# Tuning an antibody against a bacterial phosphocarrier protein kinase

The target is the nitrogen regulation associated phosphocarrier protein kinase/phosphorylase of Enterobacteriaceae, possibly just one domain of it. The binder is an antibody Fv.

Target sequence: MASIYDSLHPAMLRALSMIAQEAEKHGLDLRLCGEMAGDPMCVAILIGLGYRHLSMNGRSVARVKYLLRHIDFEDAQTLARRSLEAQMATEVRHQVAAFMERRGMGGLIRGGL

Starting design: VH: DVQLQESGPSLVKPSQTLSLTCSVTGDKVTNNLWSWIRKFPGNRLEYMGYVLQQEDAFYNPSLKSRISITRDTSKNQYYLDLNSVTTEDTATYYCANVGHDYWGQGTLVTVSA VL: DIVLTQSPATLSVTPGNSVSLSCRASQSIYNELHWYQQKSHESPRLLIKFAKTLVSGIPSRFSGSGSGTDFTLSINSVETEDFGMYFCQQALSALATFGGGTKLEIK

The two are predicted to dock like this:
Amino acid sequence: MASIYDSLHPAMLRALSMIAQEAEKHGLDLRLCGEMAGDPMCVAILIGLGYRHLSMNGRSVARVKYLLRHIDFEDAQTLARRSLEAQMATEVRHQVAAFMERRGMGGLIRGGL
Amino acid sequence: DVQLQESGPSLVKPSQTLSLTCSVTGDKVTNNLWSWIRKFPGNRLEYMGYVLQQEDAFYNPSLKSRISITRDTSKNQYYLDLNSVTTEDTATYYCANVGHDYWGQGTLVTVSA
Amino acid sequence: DIVLTQSPATLSVTPGNSVSLSCRASQSIYNELHWYQQKSHESPRLLIKFAKTLVSGIPSRFSGSGSGTDFTLSINSVETEDFGMYFCQQALSALATFGGGTKLEIK
């Protein structure tokens, strides 16, 4: 399964949050590329952390664009805040999965499950 | 459309395992995230947990040592196992999706000697 | 744990009058509150999502308001089919929790 590498680890999310805070403080654009930028679960949190520029492969673009069009930024900020409080990556995964399902966006994550 | 139906015993003795099945019709069990919720005498509702995929489930911490929620894609079902029950586990058990817009009819389970 | 306190426990009303049901959270849950109706021998029925969003198929006499810690479900001109239990539920965390309910009964 896809649990061998888990980008949702709270330590990673806290590091990304610190980078976003420093970028905002200095008026810099946040950019992220790589596997996280194309994963809907990660993107929901990244939006909430303030990442505005995401680079991903073409296969992920449609799913991420759909998420960006339909997610409320205040909701994403709340999700990110809760995810930063987590102890384990599985805890974050459960929070994001429930968040997405409750908003009718579960199809974006079930395609990877 | 999507329909959920609980099945299982209505009477279980203390210390035994309570096992319930939720049969999903009208869609594949893989197209949603599925939960168990129970209602105690006196109208208190308790969220028990949900299954994300095989071997990945979220559980209410108060039940974590006793609970298992699993699914079987070939039978289009998901299950609740609650070990070591007591009379305090007497409740009406509901299956529902995580978005809570599909609910089963509920099944009353009495735990009594 | 996020505790939801519903009040009153029981509310008696004559059909045609309007009522308001309260749900208070022990900490801010932003807009992550949902309202359910449950009649005798039925499963819960979702009425309001995210504090204010009326679910498709639910009569417009139902409305929700509030954010943060204080939330209200309002029913304008209560009808006889509206009597039953009403629950609030927070969905901020993966562990959803429910309020103790308000019983709406005929006066």

Heavy-chain residues carry the prefix H:, light-chain residues L:, and target residues none. Numbering runs sequentially along each chain. All structures and binding outcomes here are computed predictions, with no laboratory measurement behind them.

The site is helical and rich in arginine. At the start, the heavy chain covers Arg93, His94, Ala97, Ala98, Glu101 and Arg110. The light chain lies near Asp75 and meets Thr78, Arg81, Arg82, His94, Gln95, Arg102 and Arg103. Each round alters the working design, meaning the best one so far, and is compared with it.

## Round 1

Problem: What happens when H:Gly99, in CDR-H3, changes to His?

Solution: The change is predicted to weaken binding. Glycine only grazes Glu101 and Arg102, whereas histidine packs against both and hydrogen-bonds to their backbones. H:Leu52 also reaches Ala97, but H:Val98 loses its packing on Ala98 and Glu101. The ring seems to make its contacts at its neighbor's expense, and glycine stays.

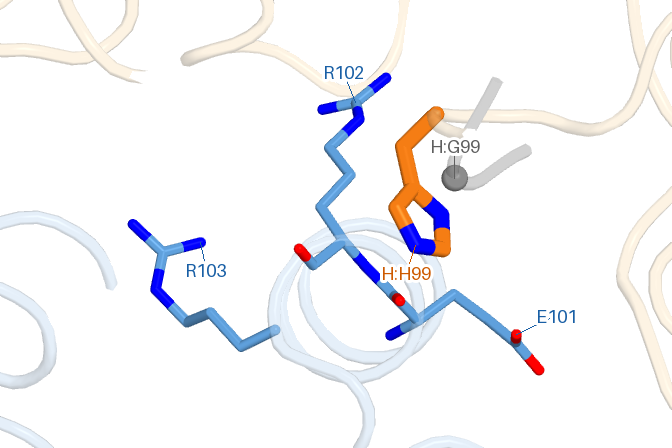
H:Gly99 to His near Glu101, Arg102 and Arg103, with the old side chain gray, the new one orange and target residues blue. Only one of the repeated predictions is pictured each time, with dashes for its possible hydrogen bonds; the discussion ignores those that don't recur across predictions.

## Round 2

Problem: How does CDR-L3 respond to L:Leu92 to Phe together with L:Ala94 to Gly?

Solution: Predicted binding weakens sharply, and the pair is dropped. Leucine rests against Arg82, and alanine against His94 and Gln95, but the variant cannot be placed reliably on the target. A bulkier ring or a more flexible loop could be responsible; this round cannot separate them.

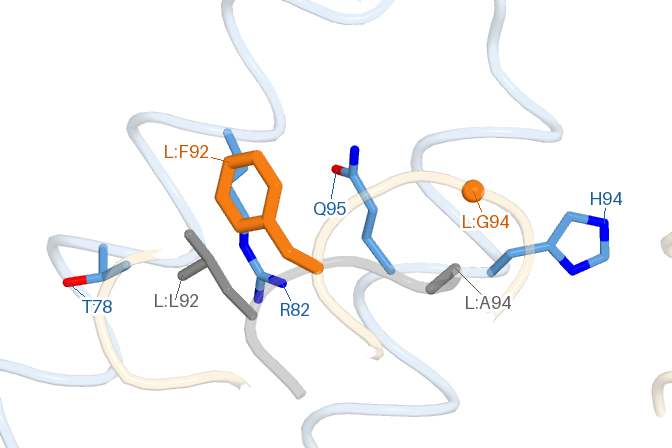
L:Leu92 to Phe and L:Ala94 to Gly, with Thr78, Arg82, His94 and Gln95.

## Round 3

Problem: What does the framework change L:Lys49 to Leu do?

Solution: It is predicted to weaken binding, so lysine stays. Neither side chain touches the target consistently, which leaves the result unexplained by contacts.

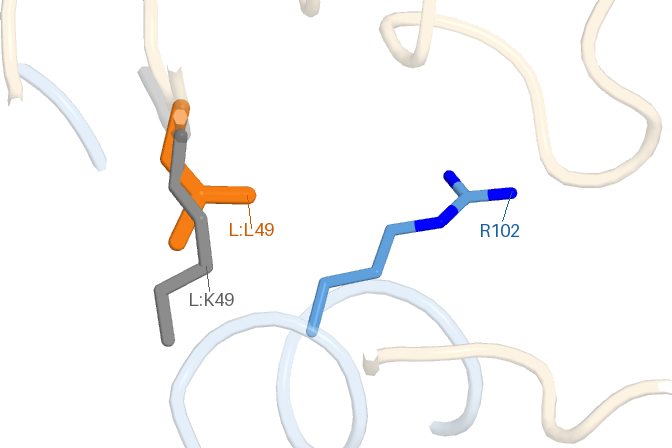
L:Lys49 to Leu, shown with Arg102.

## Round 4

Problem: In CDR-L1, what follows from L:Asn31 to Asp?

Solution: Predicted binding is about the same. Asparagine brushes Asp75, and aspartate puts a negative charge near that acid. Any repulsion appears mild at this edge of the site, but the change is not kept.

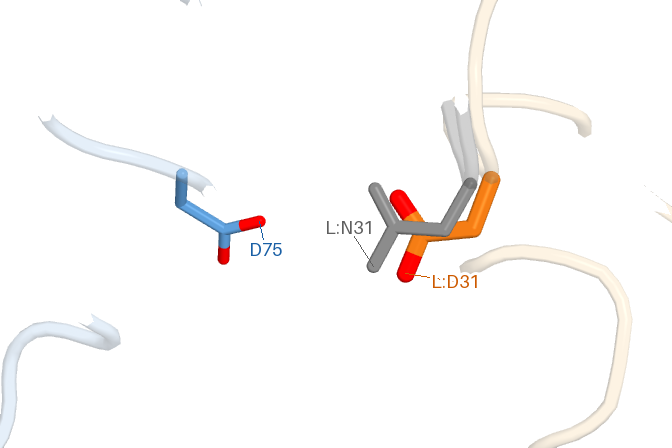
L:Asn31 to Asp beside Asp75.

## Round 5

Problem: What about H:Leu33 to Lys in CDR-H1, combined with L:Ala91 to Gly in CDR-L3?

Solution: Together they are predicted to weaken binding greatly. In the working design, leucine packs on Ala97 and Glu101, while alanine lies against Arg102 and hydrogen-bonds to it through the backbone. The variant has no dependable docked structure and is discarded. Both changes alter nonpolar contacts, and neither can be blamed alone.

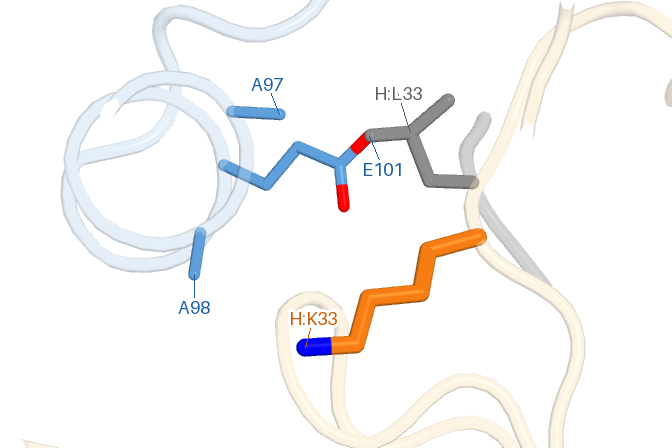
H:Leu33 to Lys, with Ala97, Ala98 and Glu101.

## Round 6

Problem: How does H:Asp56 to Pro, in CDR-H2, fare?

Solution: Binding is expected to weaken. Aspartate forms a salt bridge with Arg93 and a hydrogen bond with His94. Proline can supply neither and only skims His94, while H:Leu52 shifts from Arg93 to His94. The lost polar contacts are the likely cost, so aspartate remains.

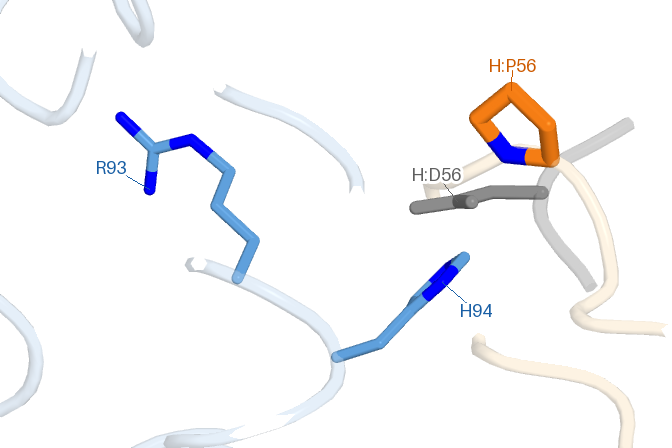
H:Asp56 to Pro near Arg93 and His94.

## Round 7

Problem: What is the effect of L:Glu32 to Gln in CDR-L1?

Solution: This change is predicted to weaken binding severely. Glutamate sits near the like-charged Asp75 but also forms a salt bridge with Arg103. With glutamine, similar in size but neutral, no trustworthy binding arrangement emerges. The attraction to Arg103 apparently far outweighs any repulsion from Asp75, and glutamate stays.

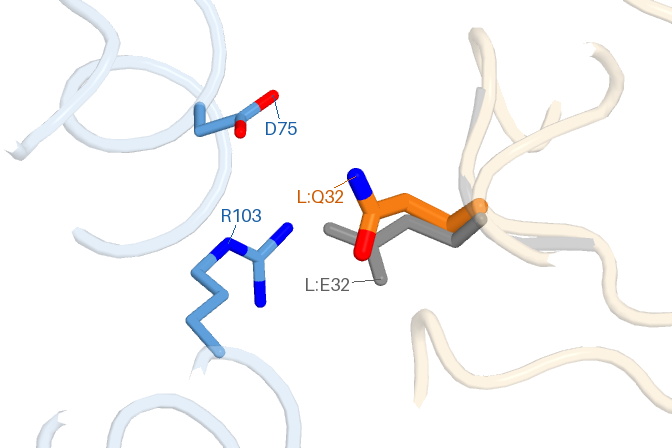
L:Glu32 to Gln, overlaid on the earlier design's pose, with Asp75 and Arg103.

## Round 8

Problem: Where does L:Ser93 to Asp, in CDR-L3, lead?

Solution: It is predicted to strengthen binding and joins the working design. Serine offers a backbone hydrogen bond to Arg102. Aspartate keeps that bond and adds a salt bridge with Arg82, while L:Ala94 gains a backbone hydrogen bond to Gln95. The benefit probably comes from pairing with an arginine without sacrificing the existing bond.

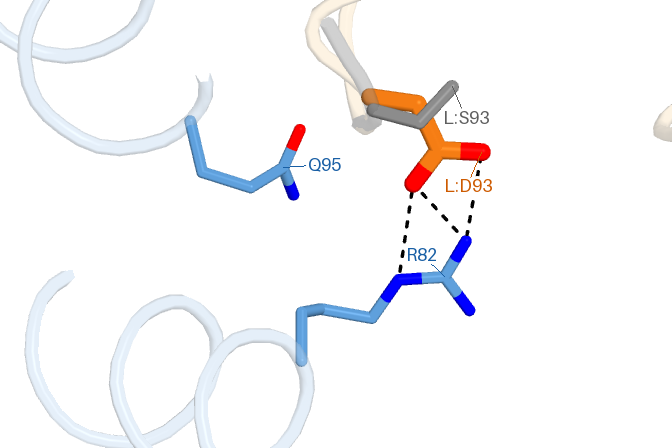
L:Ser93 to Asp, with Arg82 and Gln95.

## Round 9

Problem: What comes of H:Asn32 to His in CDR-H1?

Solution: Predicted binding hardly moves, and asparagine is retained. Both residues make only glancing contact with Glu101 and Arg110. H:Thr30 picks up a backbone hydrogen bond to Arg110, with no evident payoff.

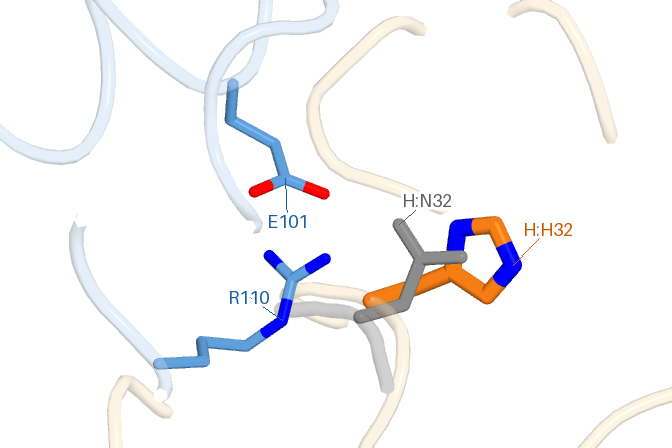
H:Asn32 to His near Glu101 and Arg110.

## Round 10

Problem: How does H:Leu33 to Asp play out?

Solution: The change is predicted to weaken binding and is set aside. Leucine packs on Ala97 and Glu101. Aspartate leaves Ala97 and touches Arg110, but presses its charge against the acidic Glu101. H:Tyr50, H:Leu52 and H:Val98 lose packing, which new contacts from H:Gln53 and L:Asn31 do not appear to offset. A nonpolar side chain seems better suited here.

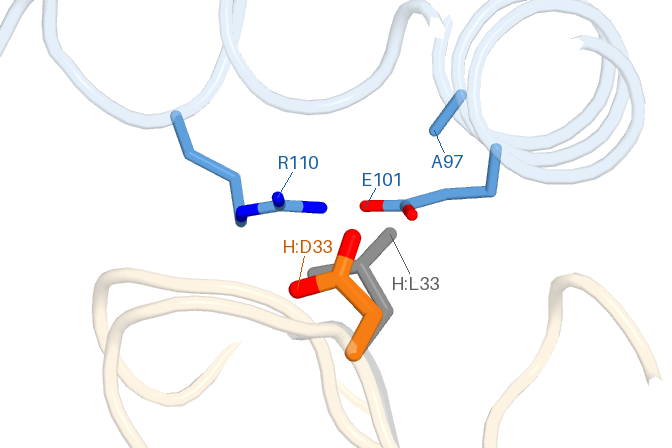
H:Leu33 to Asp, with Ala97, Glu101 and Arg110.

## Round 11

Problem: What does H:Asn31 to Glu do in CDR-H1?

Solution: It leaves predicted binding essentially unchanged and is not adopted. Both residues hydrogen-bond to Arg110 through the backbone, which plausibly makes the side chain unimportant. H:Tyr50 gains packing on Ala98, but the new acid forms no salt bridge.

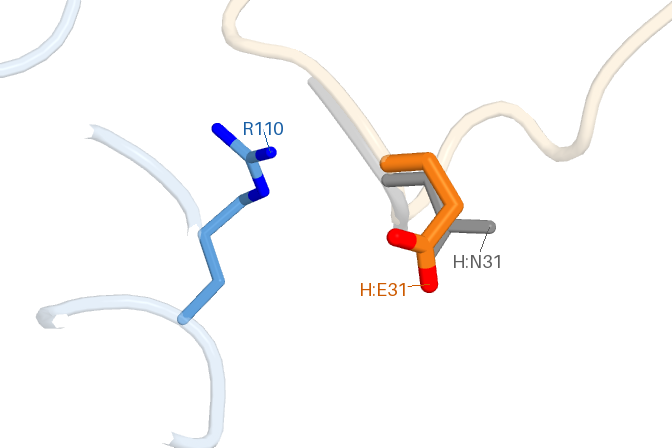
H:Asn31 to Glu beside Arg110.

## Round 12

Problem: How does the design take H:Gly99 to Tyr?

Solution: Weaker binding is predicted, so glycine stays. Tyrosine packs on Ala98, Glu101 and Arg102, where glycine has little contact, and H:Tyr50 gains a hydrogen bond to His94. However, H:Val98 again loses Ala98 and Glu101, and L:Asp93 loses its backbone bond to Arg102. As with histidine, a ring here appears to crowd out other contacts.

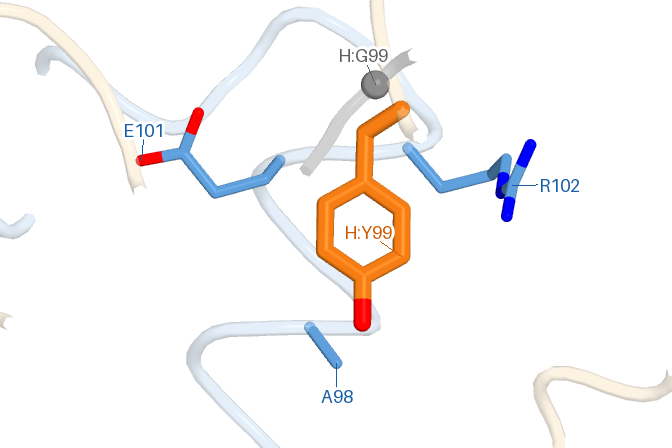
H:Gly99 to Tyr, with Ala98, Glu101 and Arg102.

## Round 13

Problem: Also in CDR-H3, what follows from H:Val98 to Pro?

Solution: A large loss of binding is predicted, and valine is kept. Valine packs on Ala98 and Glu101, while proline holds no lasting contact with the target. L:Ala94 also loses its bond to Gln95, though L:Asn31 gains one to Asp75. Proline restricts the backbone and may reshape this short loop.

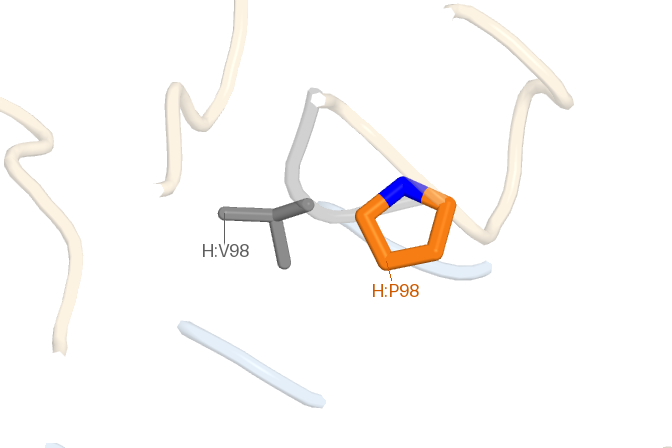
H:Val98 to Pro, with the old binder laid onto the new pose and no target residue near enough to draw.

## Round 14

Problem: What happens with L:Phe50 to Trp in CDR-L2?

Solution: Predicted binding holds roughly level. In the current working design, phenylalanine packs on Arg103, and tryptophan extends to Arg102 as well. Aromatic faces generally sit well against arginine, and either ring seems adequate. Phenylalanine stays.

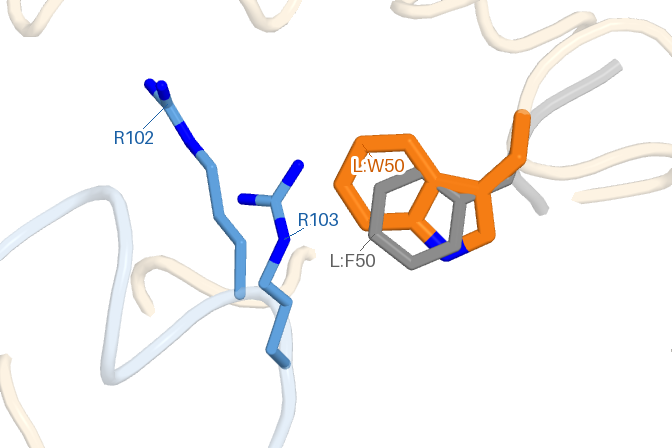
L:Phe50 to Trp, with Arg102 and Arg103.

## Round 15

Problem: What if H:Gly99 to Tyr is paired with L:Phe50 to Leu?

Solution: The pair is predicted to weaken binding substantially and is dropped. Tyrosine packs on Arg102, and leucine takes over phenylalanine's contact with Arg103. H:Val98 loses Ala98, and the backbone bonds from L:Asp93 to Arg102 and L:Ala94 to Gln95 disappear. Tyrosine alone has a milder predicted cost in round 12, suggesting that losing the aromatic ring adds harm, at least in this combination.

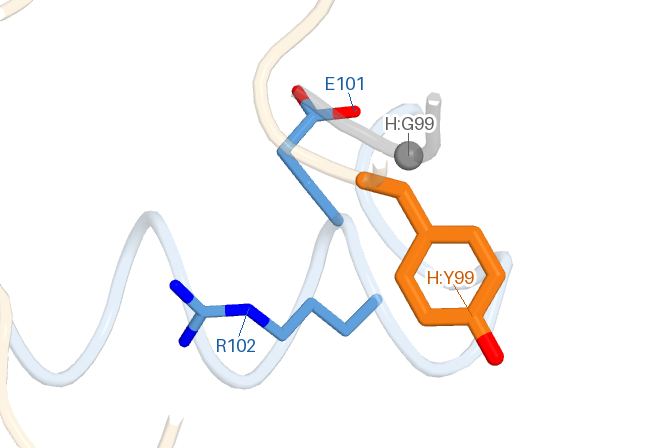
H:Gly99 to Tyr, with Glu101 and Arg102.

## Round 16

Problem: What is the result of L:Ala91 to Val in CDR-L3?

Solution: Valine is predicted to strengthen binding and is carried forward. Like alanine, it packs on Arg102 and makes a backbone hydrogen bond to it, while L:Ala94 loses its bond to Gln95. These contacts do not explain the gain, though the branched side chain may fill the space more snugly.

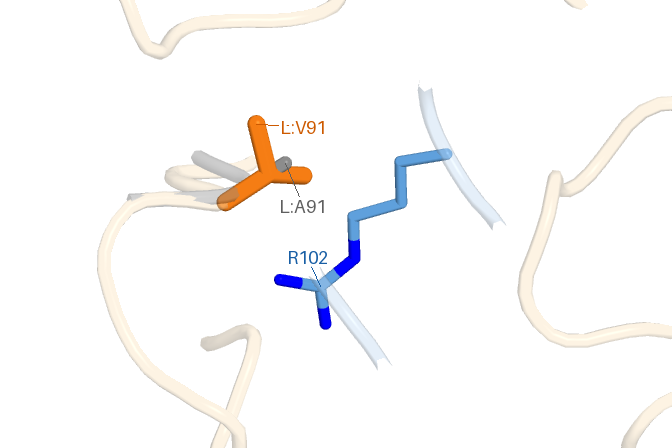
L:Ala91 to Val beside Arg102.

## Round 17

Problem: How do H:Phe58 to Ala in CDR-H2 and L:Leu92 to Tyr in CDR-L3 perform together?

Solution: They are predicted to strengthen binding, and both enter the working design. Where leucine packs only on Arg82, tyrosine also covers Thr78 and Glu85, hydrogen-bonds to Glu85 and makes a backbone bond to Gln95.

Alanine gives up most of phenylalanine's contact with His94, but H:Asp56 and H:Leu52 now pack there, the latter leaving Arg93. H:Tyr50 switches its hydrogen bond from the backbone of His94 to the side chain. Neither change is tested alone, so the credit belongs to the pair. The phenylalanine of round 2 lacks tyrosine's hydroxyl, but its different partner change prevents a clean comparison.

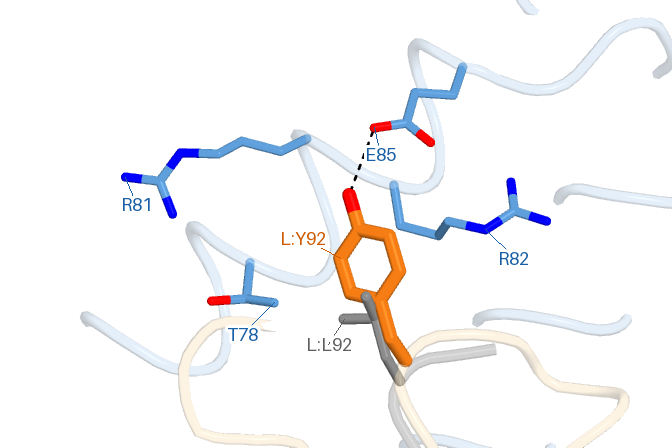
L:Leu92 to Tyr, with Thr78, Arg81, Arg82 and Glu85.

## Round 18

Problem: What does H:Asn32 to Ile bring to CDR-H1?

Solution: Predicted binding stays much as it is, and the change is not kept. Asparagine only brushes Glu101 and Arg110. Isoleucine packs on those as well as Ala97 and Ile109, and forms a backbone bond to Glu101. H:Leu33 gains Ala98, but H:Val98 loses a backbone bond to Arg102, so gains and losses may cancel.

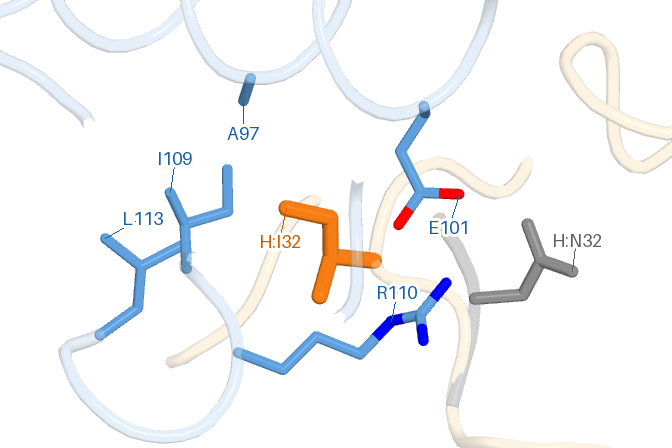
H:Asn32 to Ile, with Ala97, Glu101, Ile109, Arg110 and Leu113.

## The resulting design

The best design comes from round 17 and carries L:Ser93 to Asp, L:Ala91 to Val, L:Leu92 to Tyr and H:Phe58 to Ala. It is predicted to bind far more strongly than the start, with a confidently modelled interface.

Final design: VH: DVQLQESGPSLVKPSQTLSLTCSVTGDKVTNNLWSWIRKFPGNRLEYMGYVLQQEDAAYNPSLKSRISITRDTSKNQYYLDLNSVTTEDTATYYCANVGHDYWGQGTLVTVSA VL: DIVLTQSPATLSVTPGNSVSLSCRASQSIYNELHWYQQKSHESPRLLIKFAKTLVSGIPSRFSGSGSGTDFTLSINSVETEDFGMYFCQQVYDALATFGGGTKLEIK

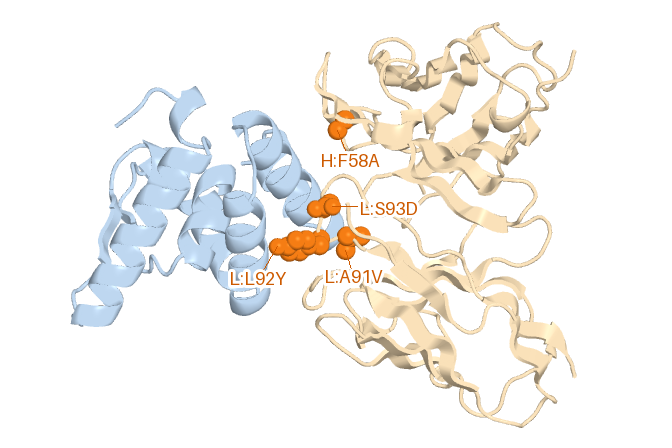
The whole final complex, with the target pale blue, the binder pale orange and side chains that differ from the start as orange spheres.

## What this target wants

The predictions favor acids that pair directly with arginines: L:Glu32 with Arg103, L:Asp93 with Arg82 and H:Asp56 with Arg93. Negative charge without such a partner brings no predicted gain at H:31 or L:31, and a loss at H:33, beside Glu101.

They also favor nonpolar packing along the helices, with H:Leu33 on Ala97 and Glu101, H:Val98 on Ala98, and L:Val91 on Arg102, which the CDR-L3 backbone also hydrogen-bonds. An aromatic ring suits L:50, against Arg103. Tyrosine at L:92, reaching Glu85, is favored together with alanine at H:58, while H:Tyr50, H:Leu52 and H:Asp56 surround His94.

The models argue against bulky rings at H:99, proline at H:56 or H:98, neutralizing L:Glu32 and replacing L:Lys49 with leucine. H:31 and H:32 tolerate the changes tried. Overall, the predictions favor new contacts that preserve the charge pairs and keep H:Val98 against the target.